# Designing a minibinder against UPF0311 protein MycrhN_5400

The target was the bacterial UPF0311 protein MycrhN_5400.

Target sequence: MTAVAPVDQLPLIDTLPVEYLFDMHVDLAPAQPITTPVGARMTFITTGGVIDGPRLQGEVLPGGGDWLLVGGDGAGRVDVRATLKTHDGVLIHYEARGIIKVPADGLQRLAAGEVLPFDQTYVRTTPTFETADERYAWLSELVAVGYNVLSPNHIDYRIYRVL

Starting binder sequence: MSEKMTKEEKKERMLEILEERADDAERAEREGRKPISKQAELWVLAILYSNSDDPDLRLKPEDYREILAEHEERRARRR

Predicted structure:
Amino acid sequence: MTAVAPVDQLPLIDTLPVEYLFDMHVDLAPAQPITTPVGARMTFITTGGVIDGPRLQGEVLPGGGDWLLVGGDGAGRVDVRATLKTHDGVLIHYEARGIIKVPADGLQRLAAGEVLPFDQTYVRTTPTFETADERYAWLSELVAVGYNVLSPNHIDYRIYRVL
Amino acid sequence: MSEKMTKEEKKERMLEILEERADDAERAEREGRKPISKQAELWVLAILYSNSDDPDLRLKPEDYREILAEHEERRARRR
């Protein structure tokens, strides 16, 4: 059954340990939807937001967004860019890729003003951070993962580092 | 173009589009090409027809369910 011999120096662990970093709340303008031959392009422009965690607090600047593509398999593939501004004035470039899966009527429910409960969706992202400011450069030296709750006019993120 | 569409106009247009996507899927299968996804079109329509400042012009989740049921009934009759 198993065809792969284990590597002596690569331990098998039951779960991947993570540590909470911060929450992010992102306010969005109305979606800009486009049907294309390769799927539905859904552009969401960021109008603002808040970041809050033990080592990171501040805001999400307007002008970023998510250039989401919903493919033929029905999954949404996240393509996020944003600028974060810390409470002490440091700018951080934020990017994220990820996967969104919702119930069959999920987008109709969102568009009609419903929040999709966390346990009805699969929304997982791999954010990255860029800054040279020594107060926050540690963000550029980690691998992060996150999950989300989808709301009609905003998105709430919870972000962890992989240990 | 259709910023002021009534709910009935939206429902009828959605049915037309779903029929076009279903017909295209059958042609694409015969031609060996990938069709434009009906599910992707539904995502677009959900945004376009529910995002209005006038609540009397918005489609609601129950409207979408009714339209999809009608679409499936029409497809079954064509078989």
């Amino acid at each position: 059954m198993t065809a792969v011999a284990p590597v002596d120096q690569l331990p098998l662990i039951d779960t991947l340990p993570v540590e909470y970093l911060f929450d992010m709340h992102v306010d969005l303008a109305p979606a800009q939807p486009i049907t294309t031959p390769v799927g539905a392009r859904m552009t969401f422009i960021t109008t603002g937001g808040v970041i809050d965690g033990p080592r990171l607090q501040g805001e999400v600047l307007p002008g970023g967004g998510d250039w989401l593509l919903v493919g033929g398999d029905g999954a949404g593939r996240v393509d996020v860019r944003a600028t974060l501004k810390t409470h002490d004035g440091v700018l951080i470039h934020y990017e994220a890729r990820g996967i969104i899966k919702v119930p069959a009527d999920g987008l109709q429910r969102l568009a009609a003003g419903e929040v999709l409960p966390f346990d009805q969706t699969y929304v997982r992202t791999t954010p990255t951070f860029e800054t040279a400011d020594e107060r926050y450069a540690w963000l550029s030296e980690l691998v992060a993962v996150g999950y989300n709750v989808l709301s009609p006019n905003h998105i709430d993120y919870r972000i962890y580092r992989v240990l | 173009m259709s910023e002021k569409m009534t709910k009935e106009e939206k429902k009828e247009r959605m049915l037309e589009i779903l029929e076009e996507r279903a017909d295209d899927a059958e042609r694409a299968e015969r031609e060996g090409r990938k069709p434009i996804s009906k599910q992707a079109e539904l995502w677009v329509l959900a945004i376009l027809y529910s995002n209005s400042d006038d609540p009397d012009l918005r489609l609601k989740p129950e409207d979408y369910r009714e339209i999809l049921a009608e679409h499936e009934e029409r497809r079954a009759r064509r078989r």

All structures and outcomes below were predicted by computation, and none was tested experimentally.

## Design 1: Glu41 to Ile, Pro61 to Gln

With binder Glu41 changed to Ile and Pro61 to Gln, predicted recognition of the target was poorer than in the starting binder. The replacements removed a charge from helix 2 and a rigid ring from helix 3. Neither binder could be placed reliably on the target, so contacts offered no explanation. The starting sequence remained the working design.

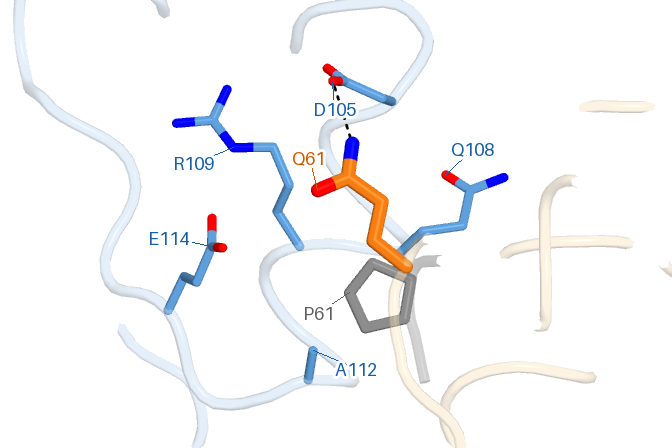
Pro61 to Gln, with the old side chain gray, the new one orange, and target residues including Gln108, Arg109 and Ala112 blue. Dashes in these pictures mark polar contacts in a single prediction; a bond that most other predictions lack is treated as absent in the text.

## Design 2: Asn51 to Leu, Pro61 to Trp

Changing Asn51 to Leu and Pro61 to Trp reduced predicted affinity. Both replacements added hydrophobic surface, to helices 2 and 3 respectively, but no well-defined binding mode emerged, and they were discarded.

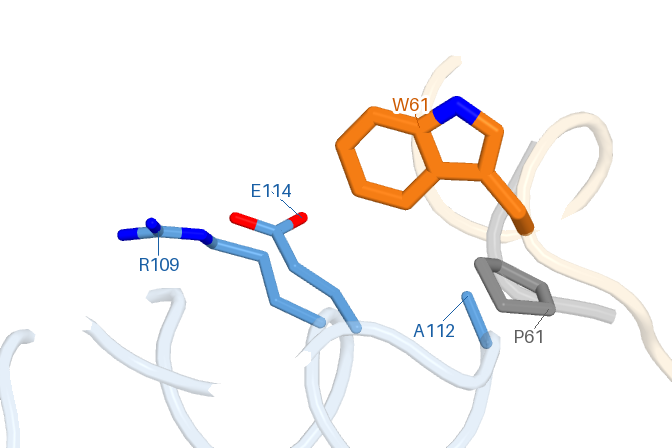
Pro61 to Trp, shown with target Arg109, Ala112 and Glu114.

## Design 3: Leu48 to Glu, Tyr64 to Phe

Together, Leu48 to Glu and Tyr64 to Phe greatly stabilized the modelled complex, which now had a credible arrangement. Phe64 in helix 3 lay against Gln108, Ala111 and Ala112 of a target helix, while Glu48 in helix 2 only grazed target Pro33. A ring without a hydroxyl may have better suited the alanine methyl groups, although neither replacement was tried alone. This became the working design.

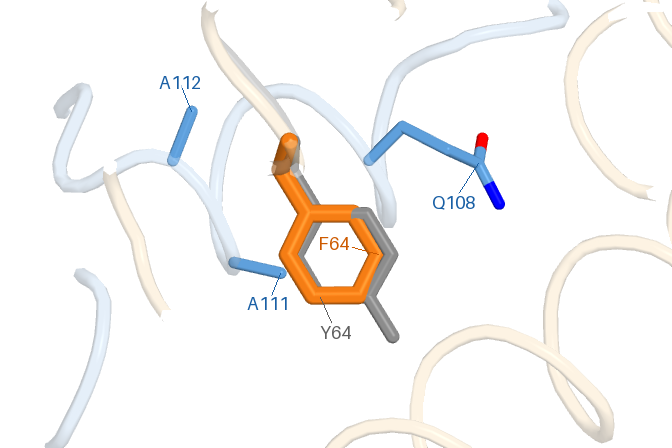
Tyr64 to Phe, shown with target Gln108, Ala111 and Ala112.

## Design 4: Leu18 to Lys, Gln39 to His

For Leu18 to Lys with Gln39 to His, the prediction was far worse binding. In the working design, Leu18 of helix 1 rested on target Asp105. Gln39 of helix 2 met target Gly74 and hydrogen-bonded to the target backbone at Val102 and Pro103. A rigid histidine ring may not have reproduced the bonds of that flexible amide, but the variant's placement was too uncertain to tell.

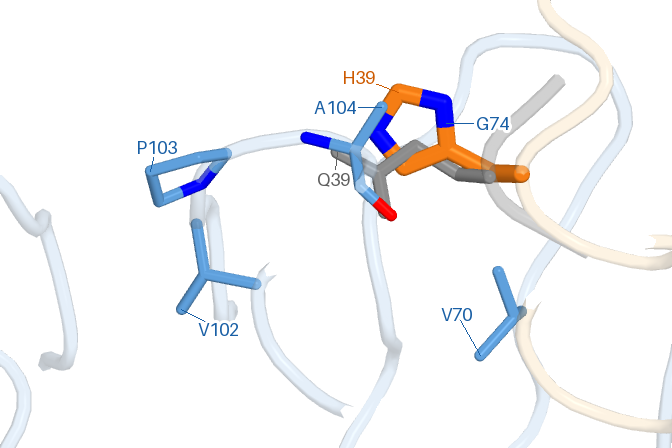
Gln39 to His, shown with target Gly74, Val102 and Pro103.

## Design 5: Leu18 to Glu, Arg65 to Phe

Relative to the working design, Leu18 to Glu with Arg65 to Phe was expected to bind far worse. No reliable complex was found. Glu18 would have brought a negative charge near target Asp105, while Phe65 in helix 3 could not supply the arginine's hydrogen bond to the backbone of target Ala112. Either could have contributed.

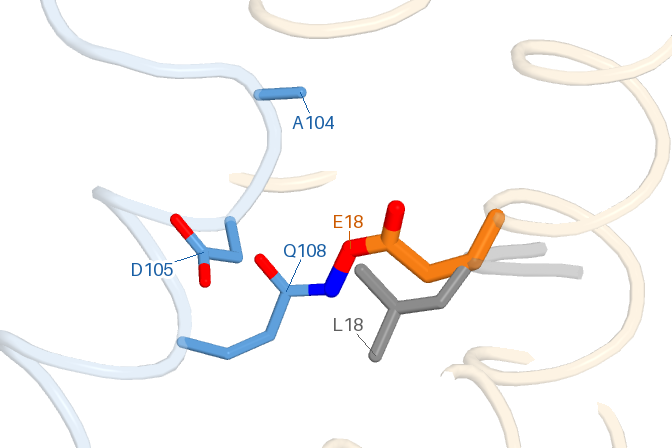
Leu18 to Glu, shown with target Ala104, Asp105 and Gln108.

## Design 6: Pro61 to Tyr, Leu68 to His

In the variant carrying Pro61 to Tyr and Leu68 to His, predicted recognition was much poorer, and the binding mode was unresolved. Binder Pro61 had touched target Ala112, and binder Leu68 had lain against target Asp105, Gln108 and Arg109. Added bulk at one position and polarity at the other may have disturbed the seating of helix 3.

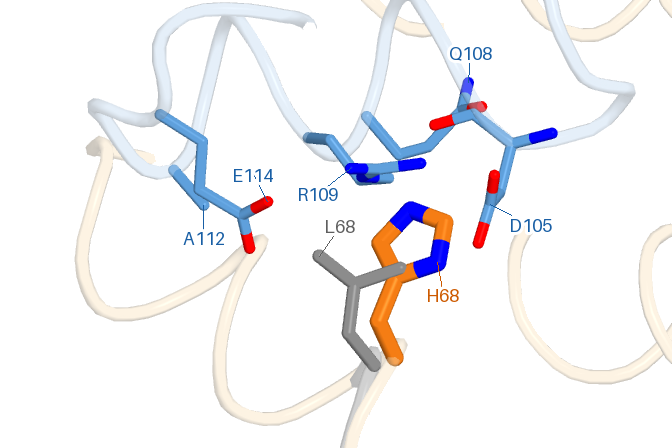
Binder Leu68 to His, shown with target Asp105, Gln108 and Arg109.

## Design 7: Glu41 to Asp, Ser52 to Met

The replacements Glu41 to Asp and Ser52 to Met lowered computed affinity. Neither position, in helix 2 and the following loop, touched the target consistently before or after. Elsewhere, binder Val44 gained contact with target Met42, and binder Asn51 hydrogen-bonded to the backbone of target Ala31. These gains left the decline unexplained.

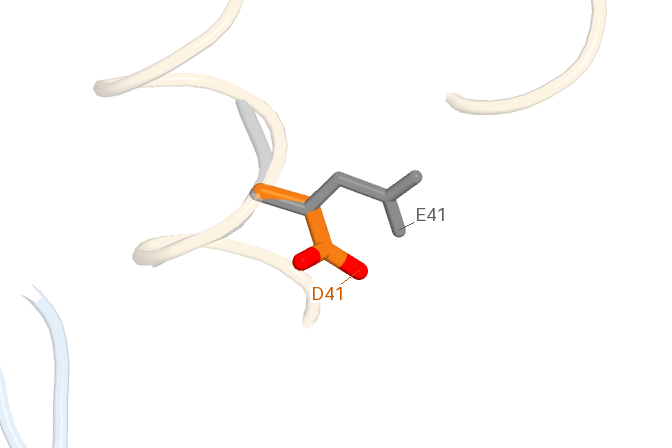
Glu41 to Asp, with no target residue near enough to be drawn.

## Design 8: Ala40 to Leu, Phe64 to Tyr

Changing binder Ala40 to Leu and Phe64 to Tyr destabilized the predicted complex. Leu40 in helix 2 pressed against target Ala40 and Val70, which the alanine had scarcely reached, and Tyr64 kept the phenylalanine's partners. Binder Gln39 gained contact with target Ala104 but lost its hydrogen bond to Val102, and binder Val44 left target Pro33. The leucine may have displaced helix 2, or the restored hydroxyl may have been costly to bury.

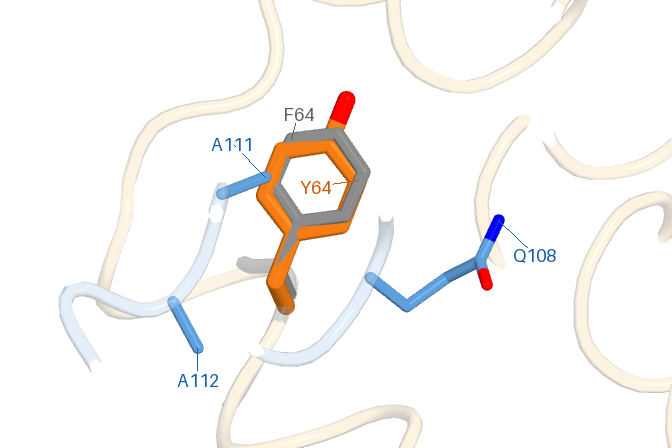
Phe64 to Tyr, shown with target Gln108, Ala111 and Ala112.

## Design 9: Trp43 to Tyr, Arg58 to Pro

For Trp43 to Tyr with Arg58 to Pro, the computed result was far worse, with no dependable placement. Trp43 in helix 2 had covered a hydrophobic patch of target Met42, Leu68, Val70, Val102 and Leu107, whereas Arg58 had made no lasting contact. The smaller, more polar tyrosine probably suited that patch less well, though proline could also have distorted the loop at position 58.

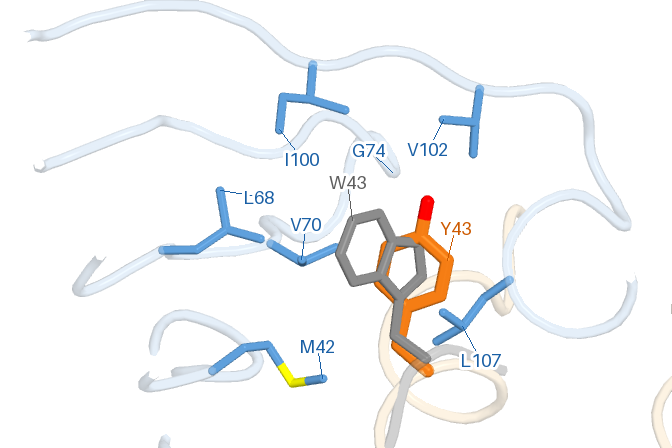
Trp43 to Tyr, shown with target Met42, Leu68, Val70, Val102 and Leu107.

## Design 10: Met14 to His, Arg65 to Tyr

Compared with the working design, Met14 to His with Arg65 to Tyr was predicted to bind much more weakly. Its orientation on the target was uncertain. Met14 in helix 1 had leaned on target Gln108, and Arg65 had both touched and hydrogen-bonded to target Ala112. As in design 5, an aromatic ring may have been a poor substitute for arginine's long, flexible donor.

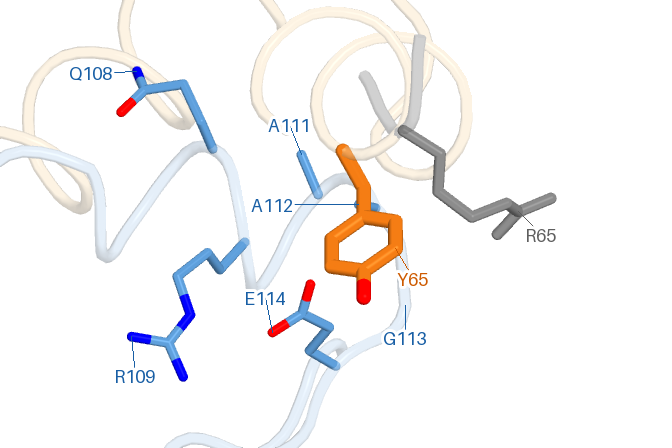
Arg65 to Tyr, shown with target Ala111, Ala112 and Gly113.

## Design 11: Arg21 to Glu, Leu57 to Gly

With Arg21 changed to Glu and Leu57 to Gly, predicted recognition improved. Glu21 in helix 1 only brushed target Ala104, where arginine had packed, and loop position 57 still had no persistent contact. However, binder Leu18 now reached target Gln108, and binder Gln39 settled against target Ala104, hydrogen-bonding to its backbone instead of those of Val102 and Pro103. The benefit may therefore have been indirect. Both replacements entered the working design.

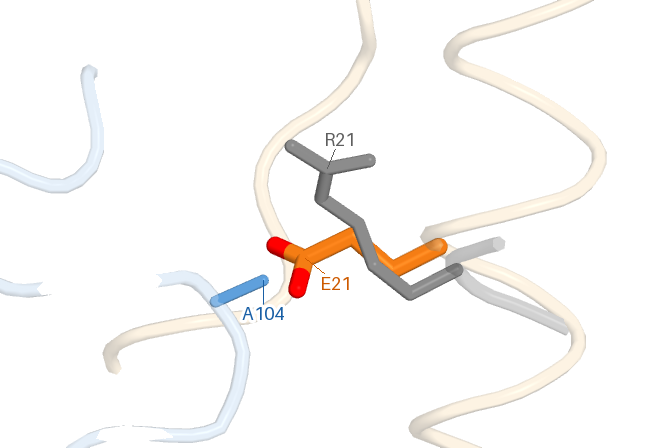
Arg21 to Glu, shown with target Ala104.

## Design 12: Ser50 to Leu, Pro61 to Val

The replacements Ser50 to Leu and Pro61 to Val reduced modelled affinity. Leu50 in helix 2 lost the serine's glancing contact with target Ala111, while Val61 met target Ala112 as proline had. These small differences did not clearly account for the result.

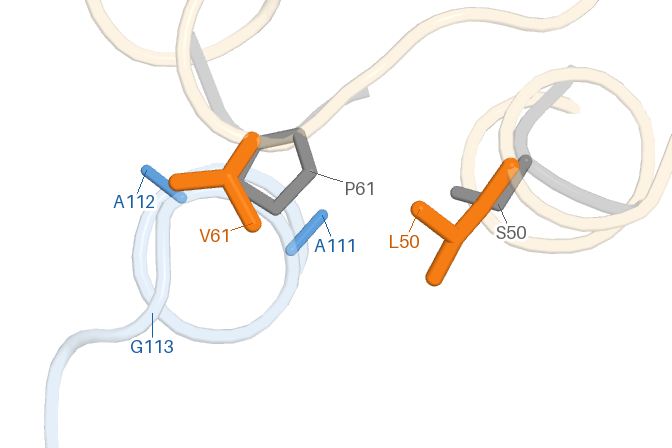
Pro61 to Val and Ser50 to Leu, shown with target Ala111, Ala112 and Gly113.

## Design 13: Trp43 to Met, Pro61 to Tyr

Combining Trp43 to Met with Pro61 to Tyr strongly destabilized the computed complex and left its geometry undefined. Trp43 had spanned the hydrophobic patch, by now including target Ile100. Methionine was nonpolar but lacked the broad indole face, suggesting that shape mattered. Tyr61, previously tried in design 6, could also have crowded target Ala112.

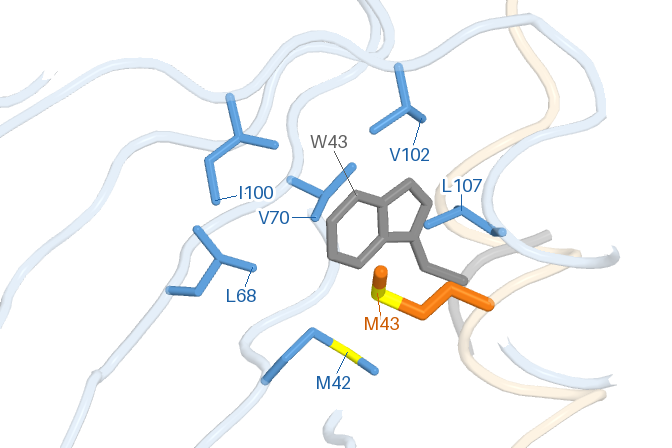
Trp43 to Met, shown with target Met42, Leu68, Val70, Ile100, Val102 and Leu107.

## Design 14: Glu21 to Met, Trp43 to Tyr

For Glu21 to Met with Trp43 to Tyr, predicted binding was far worse. Tyr43 retained target Met42, Val70 and Leu107 but lost Leu68, Ile100 and Val102, supporting the inference that this patch favored the larger ring. Met21 packed against target Ala104, while binder Gln39 left it and resumed its earlier hydrogen bonds. The backbone of binder Leu42 also lost a hydrogen bond to target Gln108.

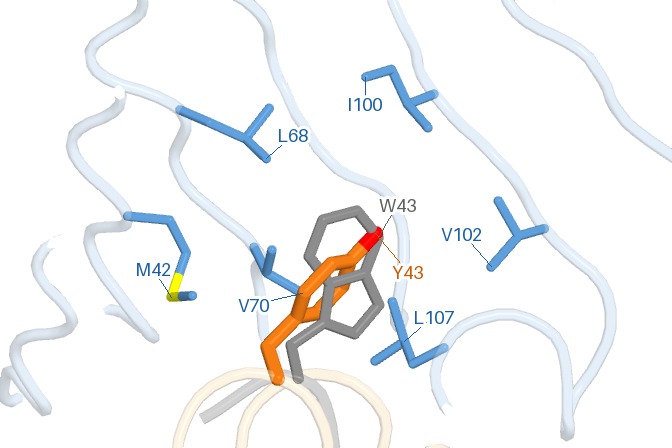
Trp43 to Tyr, shown with target Met42, Leu68, Val70, Ile100, Val102 and Leu107.

## Design 15: Ile47 to Glu, Phe64 to Gln

Relative to the working design, Ile47 to Glu with Phe64 to Gln was expected to bind worse. Glu47 in helix 2 kept target Ala31, Pro33 and Met42 and added a hydrogen bond to the Ala31 backbone, but put a charge among nonpolar neighbors. Gln64 lost target Gln108, as did the backbone of binder Leu42. Binder Gln39 stopped packing against target Ala104, and binder Trp43 traded target Val102 for Phe44. The new bond perhaps could not repay the loss of hydrophobic surface.

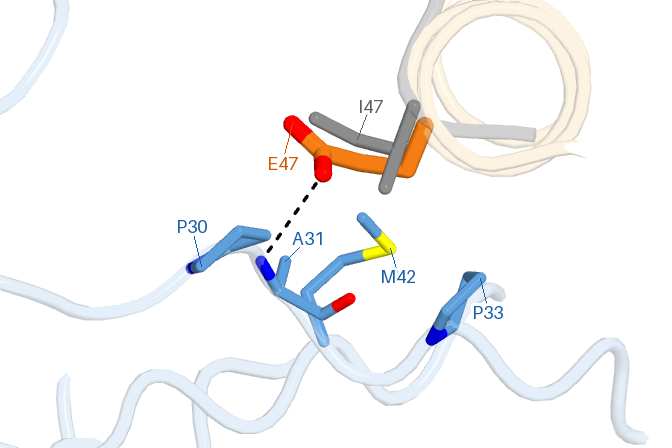
Ile47 to Glu, shown with target Pro30, Ala31, Pro33 and Met42.

## Design 16: Ala46 to Leu, Ile47 to Asn

In the variant with Ala46 to Leu and Ile47 to Asn, computed recognition improved. Ala46 in helix 2 had hardly reached target Leu107 and Gln108, whereas leucine engaged both, along with Ala111. The uncharged Asn47 kept target Ala31 and Met42 but lost Pro33.

Binder Leu42 gained contact with target Leu107, and the backbone of binder Met14 hydrogen-bonded to target Gln108. The shifts at binder Gln39, Leu42 and Trp43 seen in design 15 recurred, so they alone could not explain either outcome. Leu46 plausibly filled a gap, although its effect was not isolated. Both replacements were carried forward.

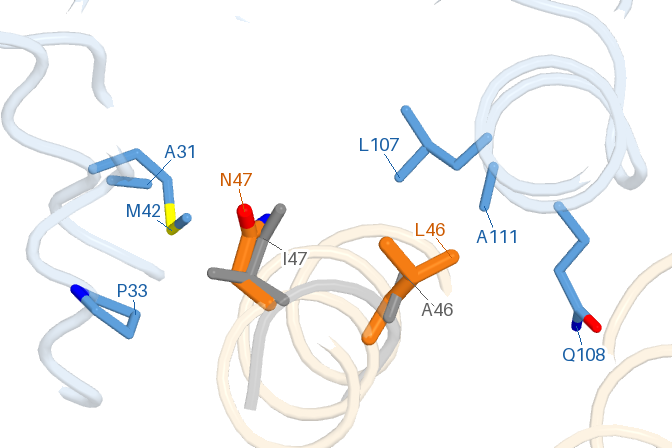
Ile47 to Asn and Ala46 to Leu, shown with target Ala31, Pro33, Met42, Leu107, Gln108 and Ala111.

## Design 17: Met14 to Val, Ile36 to Lys

Changing Met14 to Val and Ile36 to Lys reduced predicted affinity. Val14 only skimmed target Gln108 and lost the backbone hydrogen bond, while loop position 36 made no stable contact in either form. Binder Leu42, Leu46 and Phe64 lost target Leu107, Ala111 and Gln108, respectively. The short, branched valine may have loosened the fit around the target helix. Neither replacement was kept.

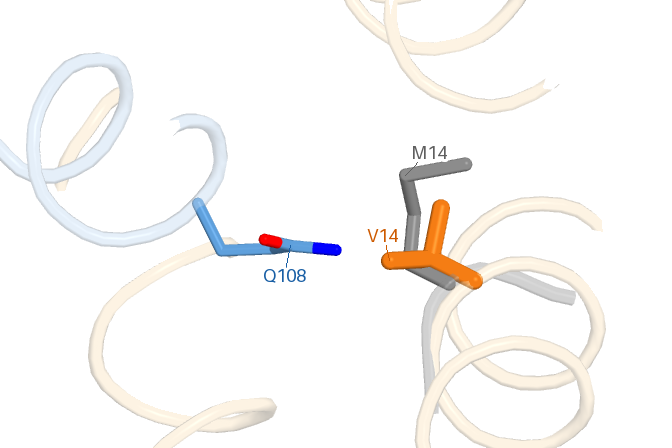
Met14 to Val, shown with target Gln108.

## The final design and the target's preferences

Design 16 was the best overall and was predicted to bind far better than the start. It carried Arg21 to Glu, Ala46 to Leu, Ile47 to Asn, Leu48 to Glu, Leu57 to Gly and Tyr64 to Phe.

Final binder sequence: MSEKMTKEEKKERMLEILEEEADDAERAEREGRKPISKQAELWVLLNEYSNSDDPDGRLKPEDFREILAEHEERRARRR

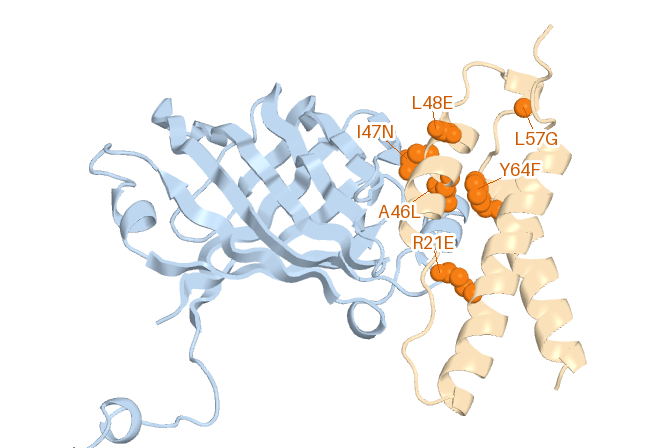
The final complex, with the target pale blue, the binder pale orange, and side chains that differ from the start as orange spheres.

Because replacements came in pairs, preferences at single positions remained inferences. The predictions favored tryptophan at binder position 43, covering target Met42, Phe44, Leu68, Val70 and Leu107, flanked by the binder's small Ala40 and Val44 and an uncharged residue at 47. They favored nonpolar side chains around target residues 105 to 112, supplied by binder Met14, Leu18, Leu42, Leu46, Pro61, Phe64 and Leu68. Flexible donors, binder Gln39 and Arg65, secured the target backbone at Ala104 and Ala112.

The predictions disfavored designs with a smaller residue at binder position 43, a charge at 18, added polarity at 64 or 68, aromatic rings at 39 or 65, or replacements of Met14 or Pro61.